# Substitutions in a minibinder against a Streptomyces DUF4760 protein

Our target is a DUF4760 domain-containing protein from an unclassified Streptomyces.

Here is the target sequence: MLPIVIELFRETREPEFSEAIAYIGTRLAIEHSPEHGYRRLPPEVLRRVSLFYDDVGKLVAHGVVDERLVIGSYGLNIVTMWDALAPYICRERALTTHAMSYFEDLAARAKARPMSAVHASIRLARCPPLPAAGP

And here is the starting minibinder: SKEKKALRISRKGLRELRRLIKNSPNKNREEIISLLVDLSVGILEYIDLSSGEYRREAKKLARELLKIIKDYAKIQPNSRSIYDWFKSEFKKR

Folding the sequences together gives this model.
Amino acid sequence: MLPIVIELFRETREPEFSEAIAYIGTRLAIEHSPEHGYRRLPPEVLRRVSLFYDDVGKLVAHGVVDERLVIGSYGLNIVTMWDALAPYICRERALTTHAMSYFEDLAARAKARPMSAVHASIRLARCPPLPAAGP
Amino acid sequence: SKEKKALRISRKGLRELRRLIKNSPNKNREEIISLLVDLSVGILEYIDLSSGEYRREAKKLARELLKIIKDYAKIQPNSRSIYDWFKSEFKKR
């Protein structure tokens, strides 16, 4: 269990994966706007990110990893990526077989139990605010 | 103007989508489904970035696209999930 969790967190920190997340979250909307002529996204980027979260969803749904650990660490990213990728997942489902069911389940869990709620449930402590820096 | 360009491109995309469906709805299946998704994402963004007259026009285009996807799903039932997704997102606007 612990080695699997460590490997998941390390993968989210890889530069190529981080760039893909940033691309989907910010540049996707720009590049697929009417201003850019509805250019198609690179399928490899979409598939890599979708498959990663689908694999995480398998671990959560089958009880291998506690959902609170996953949502507490990456709940905002899970929801953001699902919302951005959902139309393309629907495209894949329309063209082929049912896809990304575990990613969908993971997103539903993260929406039902937001990251802030998880932090409160485990009593995640905060430091006092830092004093304002003087000139 | 960004809104004026977005309107023109969105209208052009809808015309192309209708052309593909009319001519060969089964042979053009992959192109149609890809364009349905691209237009759905793009028109939602057009709504989000516009106001006034342009926002009203963007919503008209979204309603047109909703009907096109609904009708196409009668031919290609697997496209129903695209319709359900787009309808849900449009309702938020």

Nothing here comes from an experiment; every structure and every outcome is a prediction.

## Ser10Val

We begin in the binder's first helix. Basically, Ser10Val leaves predicted binding where it is. Valine has no hydroxyl, so serine's hydrogen bond to target Tyr38 goes, and binder Lys2 also loses touch with target Glu35. Both contacts seem dispensable. The starting sequence remains our working design.

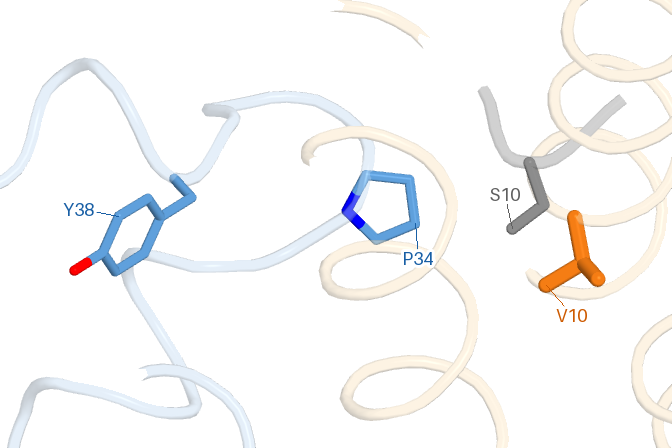
Ser10Val near target Pro34 and Tyr38, with the old side chain in gray, the new one in orange and target residues in blue. The close-ups each come from a single predicted structure, whose polar contacts are dashed; the text follows the consensus of the predictions, so the two can differ.

## Tyr46Phe

On this prediction, Tyr46Phe in helix 2 would make binding no different. Tyrosine only grazes target Pro34, and phenylalanine finds no lasting partner, so the hydroxyl probably contributes little. Binder Asp38 also loses its hydrogen bond to target His32, at no evident cost. We keep tyrosine.

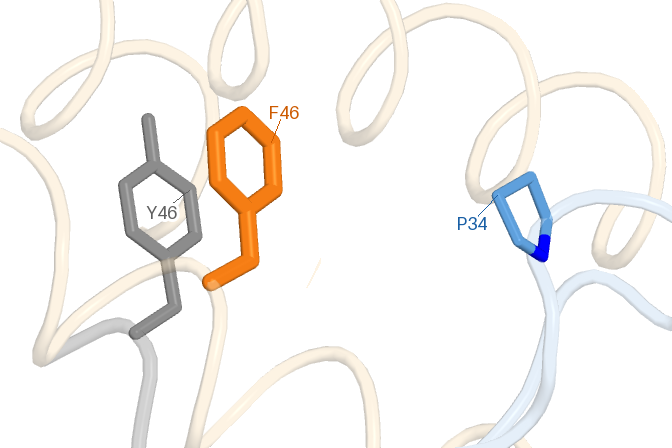
Tyr46Phe beside target Pro34.

## Ser81Asp

With Ser81Asp in helix 4, the binder likely ranks above the working design in predicted binding. Serine hardly reaches target Cys90 and Arg93. Aspartate rests against the cysteine and forms a salt bridge with the arginine. That pairing of opposite charges plausibly explains the gain, even as binder Trp85 gives up its contact with target Cys90. We carry Asp81 forward.

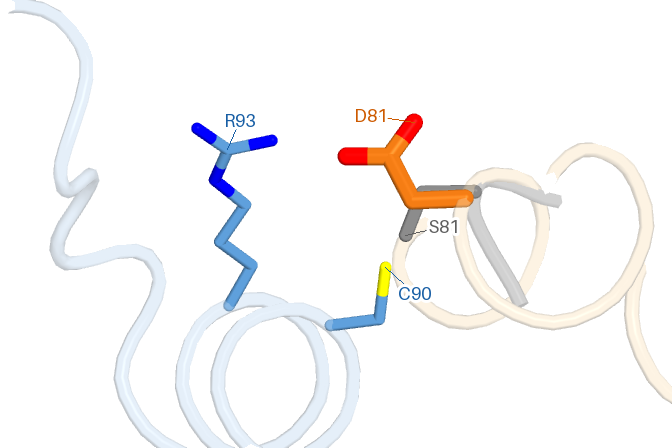
Ser81Asp with target Cys90 and Arg93.

## Ala6Leu

Against the target, the Ala6Leu variant is computed to perform on par with the working design. In helix 1, alanine sits against target Pro34. The larger leucine holds no consistent contact, and binder Lys2 leaves target Glu35. So extra hydrophobic bulk need not create extra interface, and we leave this substitution behind.

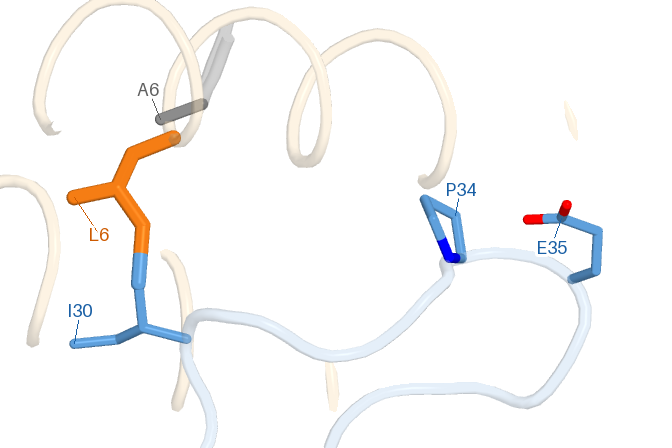
Ala6Leu near target Ile30, Pro34 and Glu35.

## Glu45Asp

After Glu45Asp in helix 2, the modelled interface is plausibly as stable as before. Glutamate brushes target Ala29 and Ser33; the shorter aspartate brushes Ala29 and His32. The charge is unchanged and the contact stays marginal, which may be why length matters little. Glutamate stays.

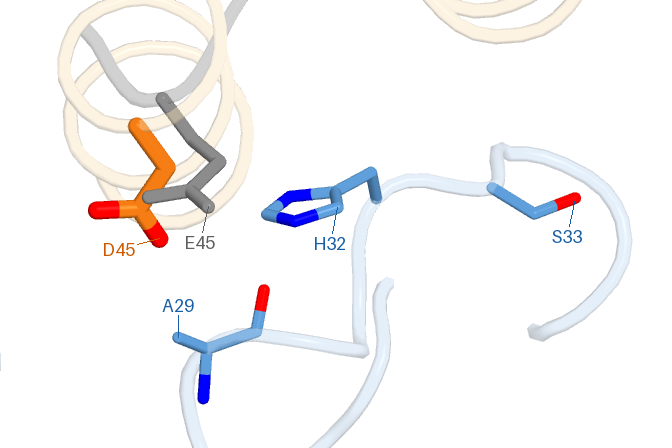
Glu45Asp with target Ala29, His32 and Ser33.

## Ile33Glu

Basically, Ile33Glu in helix 2 pushes predicted binding sharply downward. Isoleucine nestles against target Arg91, Ala94 and Leu95, whereas glutamate retains only Leu95. That leucine also loses a backbone hydrogen bond from binder Arg29 and its contact with binder Glu30. The likely problem is trading a well-fitted hydrocarbon for a charge that prefers water. We keep isoleucine.

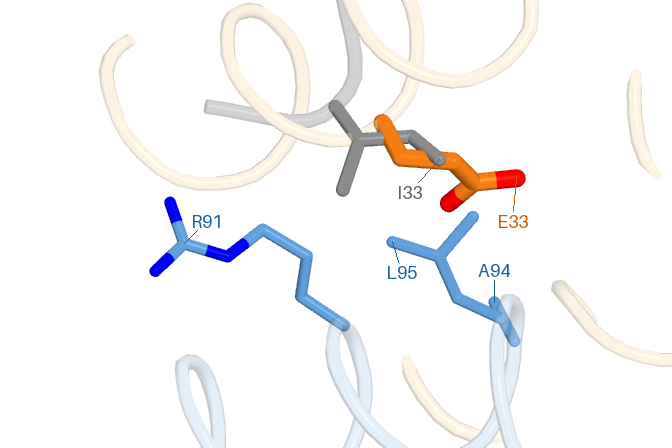
Ile33Glu among target Arg91, Ala94 and Leu95.

## Ile9Phe

On this prediction, Ile9Phe in helix 1 would leave binding about the same. Isoleucine touches target Pro34, Glu35 and Tyr38, and the aromatic ring keeps all but the tyrosine. Apparently either hydrophobic shape can cover this target loop adequately. The working design is unchanged.

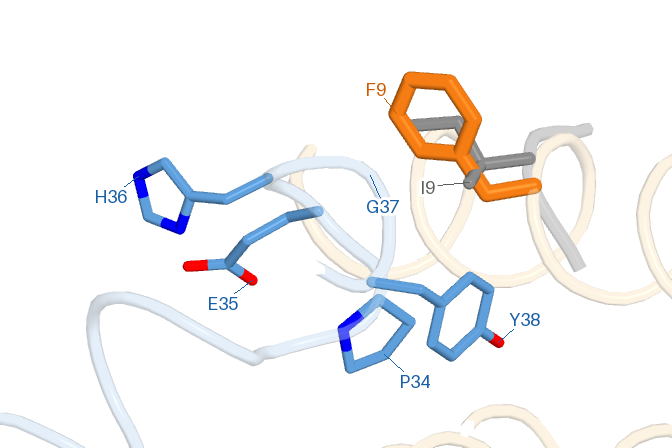
Ile9Phe along target residues Pro34 to Tyr38.

## Trp85Met

With Trp85Met in helix 4, the binder is expected to rank below the working design. Both side chains lie against target Pro87, so that contact alone doesn't explain it, though binder Ile9 does lose target Glu35. Perhaps a broad, rigid aromatic face suits the proline ring better than a flexible chain does. Tryptophan stays.

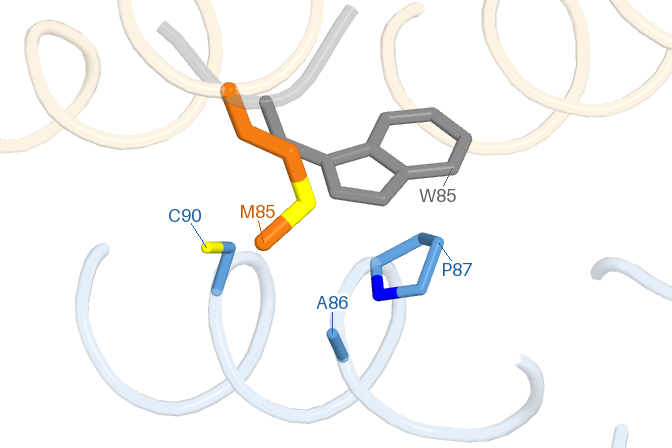
Trp85Met beside target Ala86, Pro87 and Cys90.

## Ile82Arg

Against the target, the Ile82Arg variant performs far worse than the working design in the prediction. This helix 4 isoleucine leans on target Cys90. With arginine, the binder cannot be placed reliably, so we have no new contacts to read. A long, charged side chain may simply not fit this hydrophobic contact. We discard the substitution.

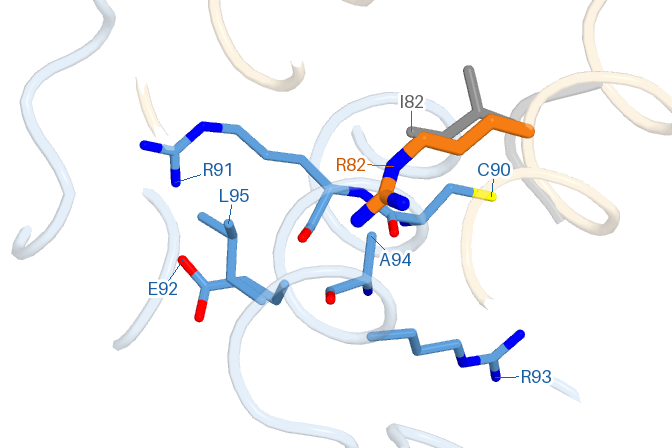
Ile82Arg, with the variant laid onto the earlier design's pose, near target residues Cys90 to Leu95.

## Leu49Glu

After Leu49Glu in helix 2, the predicted interface is plausibly less stable. Leucine has no regular partner on the target, but glutamate brings a negative charge close to target Glu35, which suggests repulsion. Binder Arg29 also loses its hydrogen bond to the backbone of target Leu95. We keep leucine.

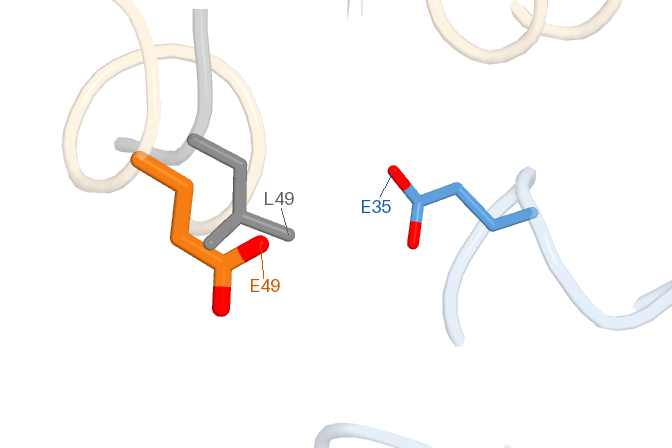
Leu49Glu near target Glu35.

## Gly42Ala

Basically, Gly42Ala in helix 2 moves computed binding neither up nor down. Glycine skims the target loop, while alanine's methyl group settles against target Pro34 and Tyr38. That tyrosine gains a hydrogen bond with the backbone of binder Ile9 and loses one with binder Ser10. The changes may offset each other, and glycine stays.

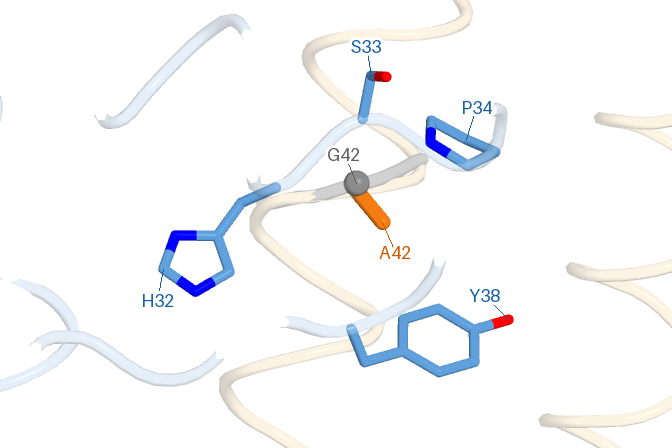
Gly42Ala with target His32, Ser33, Pro34 and Tyr38.

## Asn78Phe

On this prediction, Asn78Phe in helix 4 would make binding much weaker. Asparagine sits against target Ala94; with phenylalanine, no trustworthy arrangement of the complex emerges. The ring may be too bulky for a spot that holds a small polar residue, but we have no contacts to confirm that. We retain asparagine.

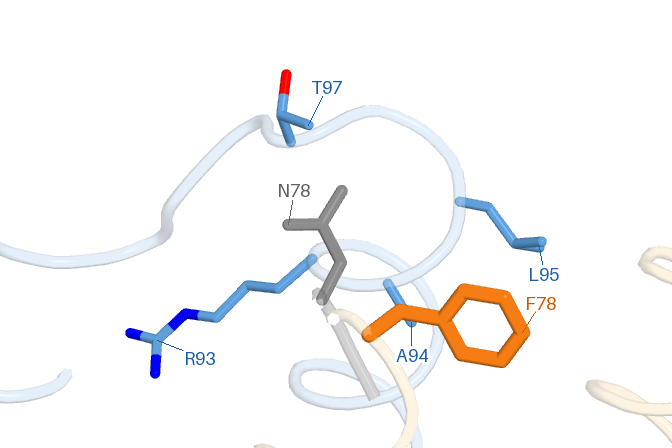
Asn78Phe, with the variant laid onto the earlier design's pose, near target Arg93, Ala94, Leu95 and Thr97.

## Val41Leu

With Val41Leu in helix 2, the binder likely ranks alongside the working design in modelled binding. Leucine keeps valine's contact with target Pro87 and reaches His32 and Tyr88 as well. But binder Val37 loses target Tyr88, and binder Ser10 loses its hydrogen bond to target Tyr38. This step seems to redistribute contact, and we stay with valine.

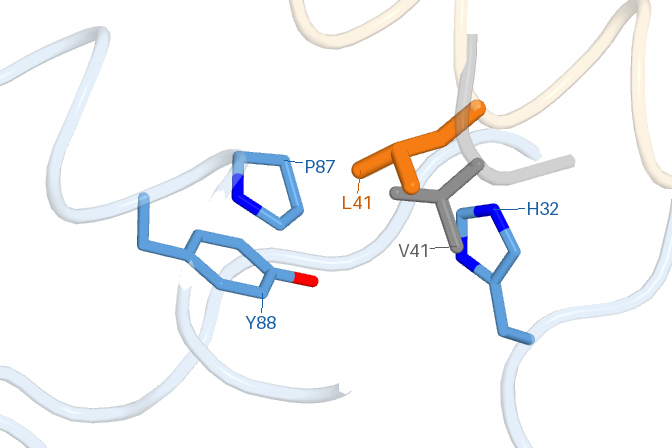
Val41Leu among target His32, Pro87 and Tyr88.

## Glu31Ala

Against the target, the Glu31Ala variant is predicted to do about as well as the working design. You might expect this helix 2 glutamate to pair with target Arg40, but they scarcely meet, and alanine makes no lasting contact. There is probably little attraction to lose. Glutamate remains.

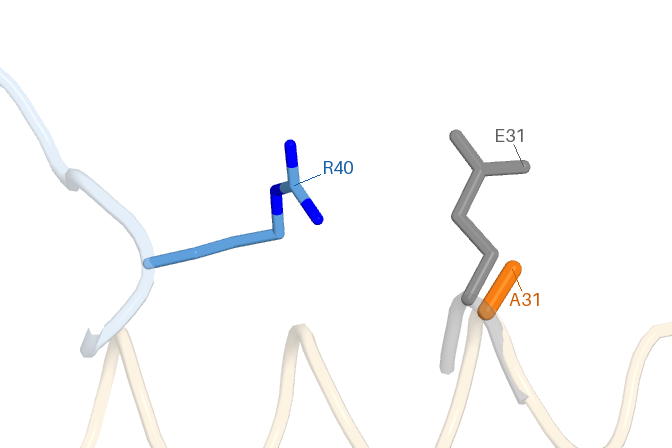
Glu31Ala near target Arg40.

## Ser34His

After Ser34His in helix 2, the computed interface is plausibly more stable. Serine forms a hydrogen bond with target Arg91. Histidine gives that up and lays its ring against target Arg40, Arg91 and Leu95. A flat, polar ring can suit both arginine and leucine side chains, and the broader packing seems to outweigh the lost bond. His34 joins Asp81 in the working design.

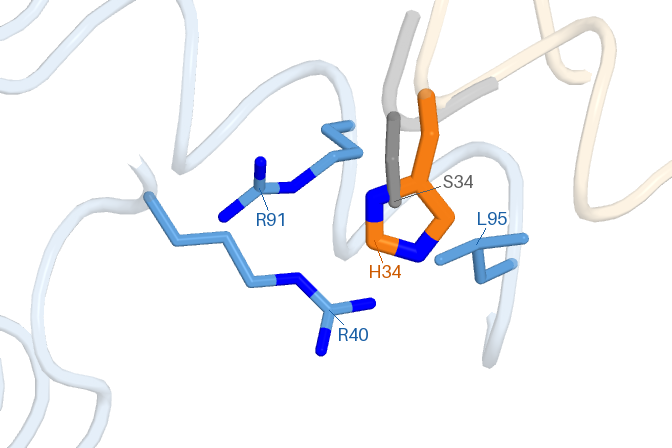
Ser34His with target Arg40, Arg91 and Leu95.

## Ala6Ile

Basically, Ala6Ile in helix 1 pushes predicted binding upward. Isoleucine keeps alanine's contact with target Pro34 and extends to Glu35. Remember that leucine brings no gain here. Branching close to the backbone may put isoleucine's bulk where the loop can meet it, although the leucine step lacks His34, so the comparison is imperfect. We carry Ile6 forward.

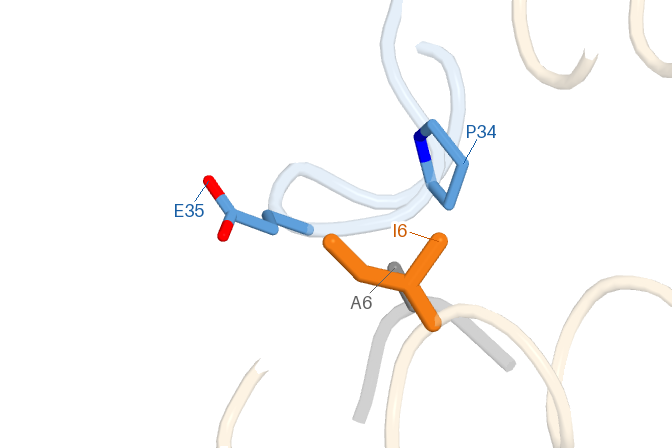
Ala6Ile beside target Pro34 and Glu35.

## Ile33Thr

On this prediction, Ile33Thr would make binding weaker. From helix 2, threonine still reaches target Arg91 and Leu95, but it loses Ala94. Being smaller and more polar, it presumably fills this patch less well, even with binder Arg29 now resting on target Leu95. Isoleucine stays.

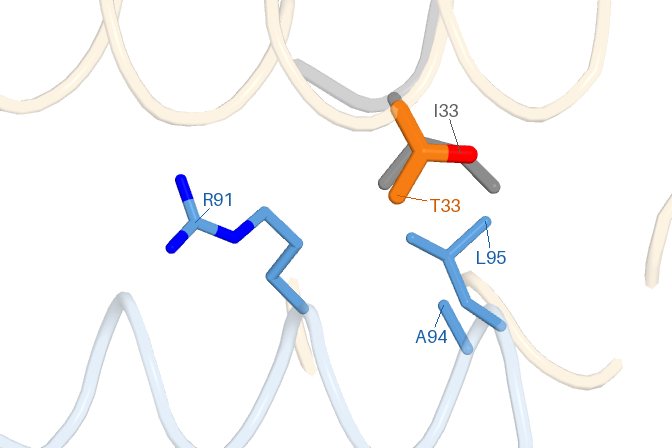
Ile33Thr among target Arg91, Ala94 and Leu95.

## Ile33Val

With Ile33Val, the binder likely falls below the working design in predicted binding. Valine touches target Arg91, Ala94 and Leu95 just as isoleucine does, so the partners don't explain the drop. It is still hydrophobic but one carbon smaller, which suggests that filling the space matters here as well as being nonpolar. Again we keep isoleucine.

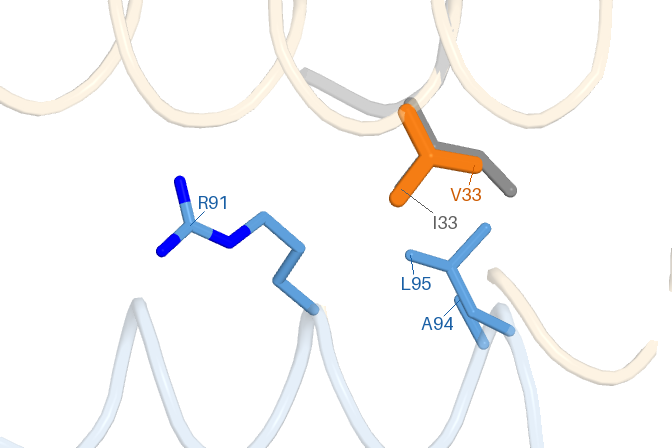
Ile33Val with target Arg91, Ala94 and Leu95.

## Glu89Lys

Against the target, the Glu89Lys variant is computed to perform far worse than the working design. Neither residue at this helix 4 position holds a contact with the target, yet the binder docks differently. Reversing the charge might disfavor the approach to an arginine-bearing surface, but direct contacts offer no explanation. We keep glutamate.

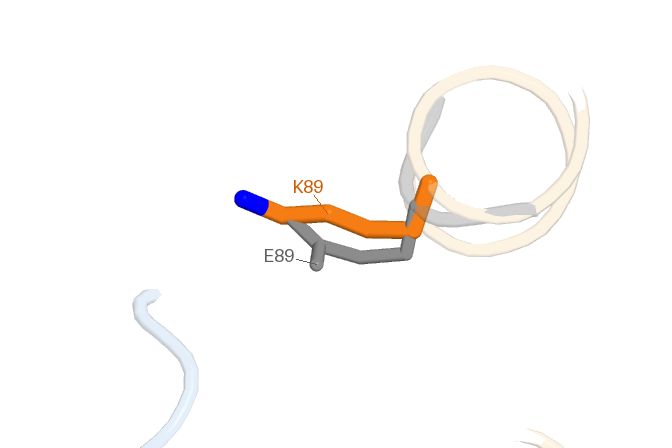
Glu89Lys, with the old binder laid onto the new pose and no target residue close enough to be drawn.

## Ala6Ile, Ser34His and Ser81Asp together

The best design overall carries these three substitutions. Its predicted binding is far better than that of the start, and its interface is modelled with confidence.

Here is its sequence: SKEKKILRISRKGLRELRRLIKNSPNKNREEIIHLLVDLSVGILEYIDLSSGEYRREAKKLARELLKIIKDYAKIQPNSRDIYDWFKSEFKKR

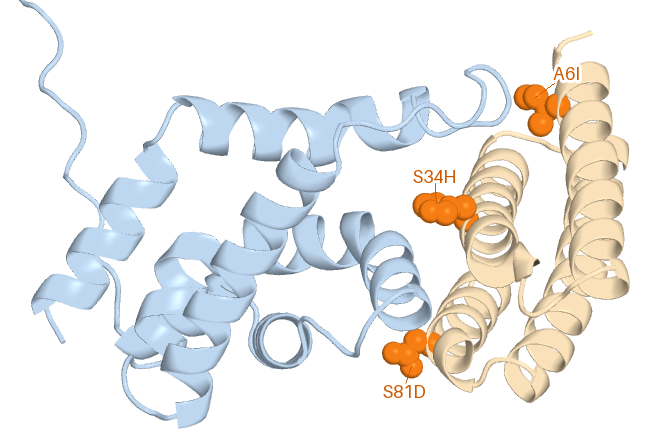
The whole final complex, with the target in pale blue, the binder in pale orange and the side chains changed by Ala6Ile, Ser34His and Ser81Asp as orange spheres.

So what does this target want? The predictions favor closely fitted packing along its helical stretch from Pro87 to Leu95. From binder helix 2, that means isoleucine at 33 against target Arg91, Ala94 and Leu95, and a histidine ring at 34 that also reaches target Arg40. Binder Val37 and Val41 cover target Pro87, while binder Arg29 and Asp38 add hydrogen bonds, though of these only position 41 is tested.

From helix 4, the predictions favor a small polar asparagine at 78, an aspartate at 81 facing target Arg93, a hydrophobic isoleucine at 82 on target Cys90, and an aromatic tryptophan at 85 on target Pro87. Helix 1 is more tolerant, but does best with isoleucine at 6 against target Pro34 and Glu35.

As for what to avoid in the binder, the predictions count against a smaller or charged residue at 33, a bulky ring at 78, arginine at 82 and methionine at 85. They also call for care with charge outside the direct contacts: keep an acid out of position 49, near target Glu35, and don't turn the glutamate at 89 into lysine.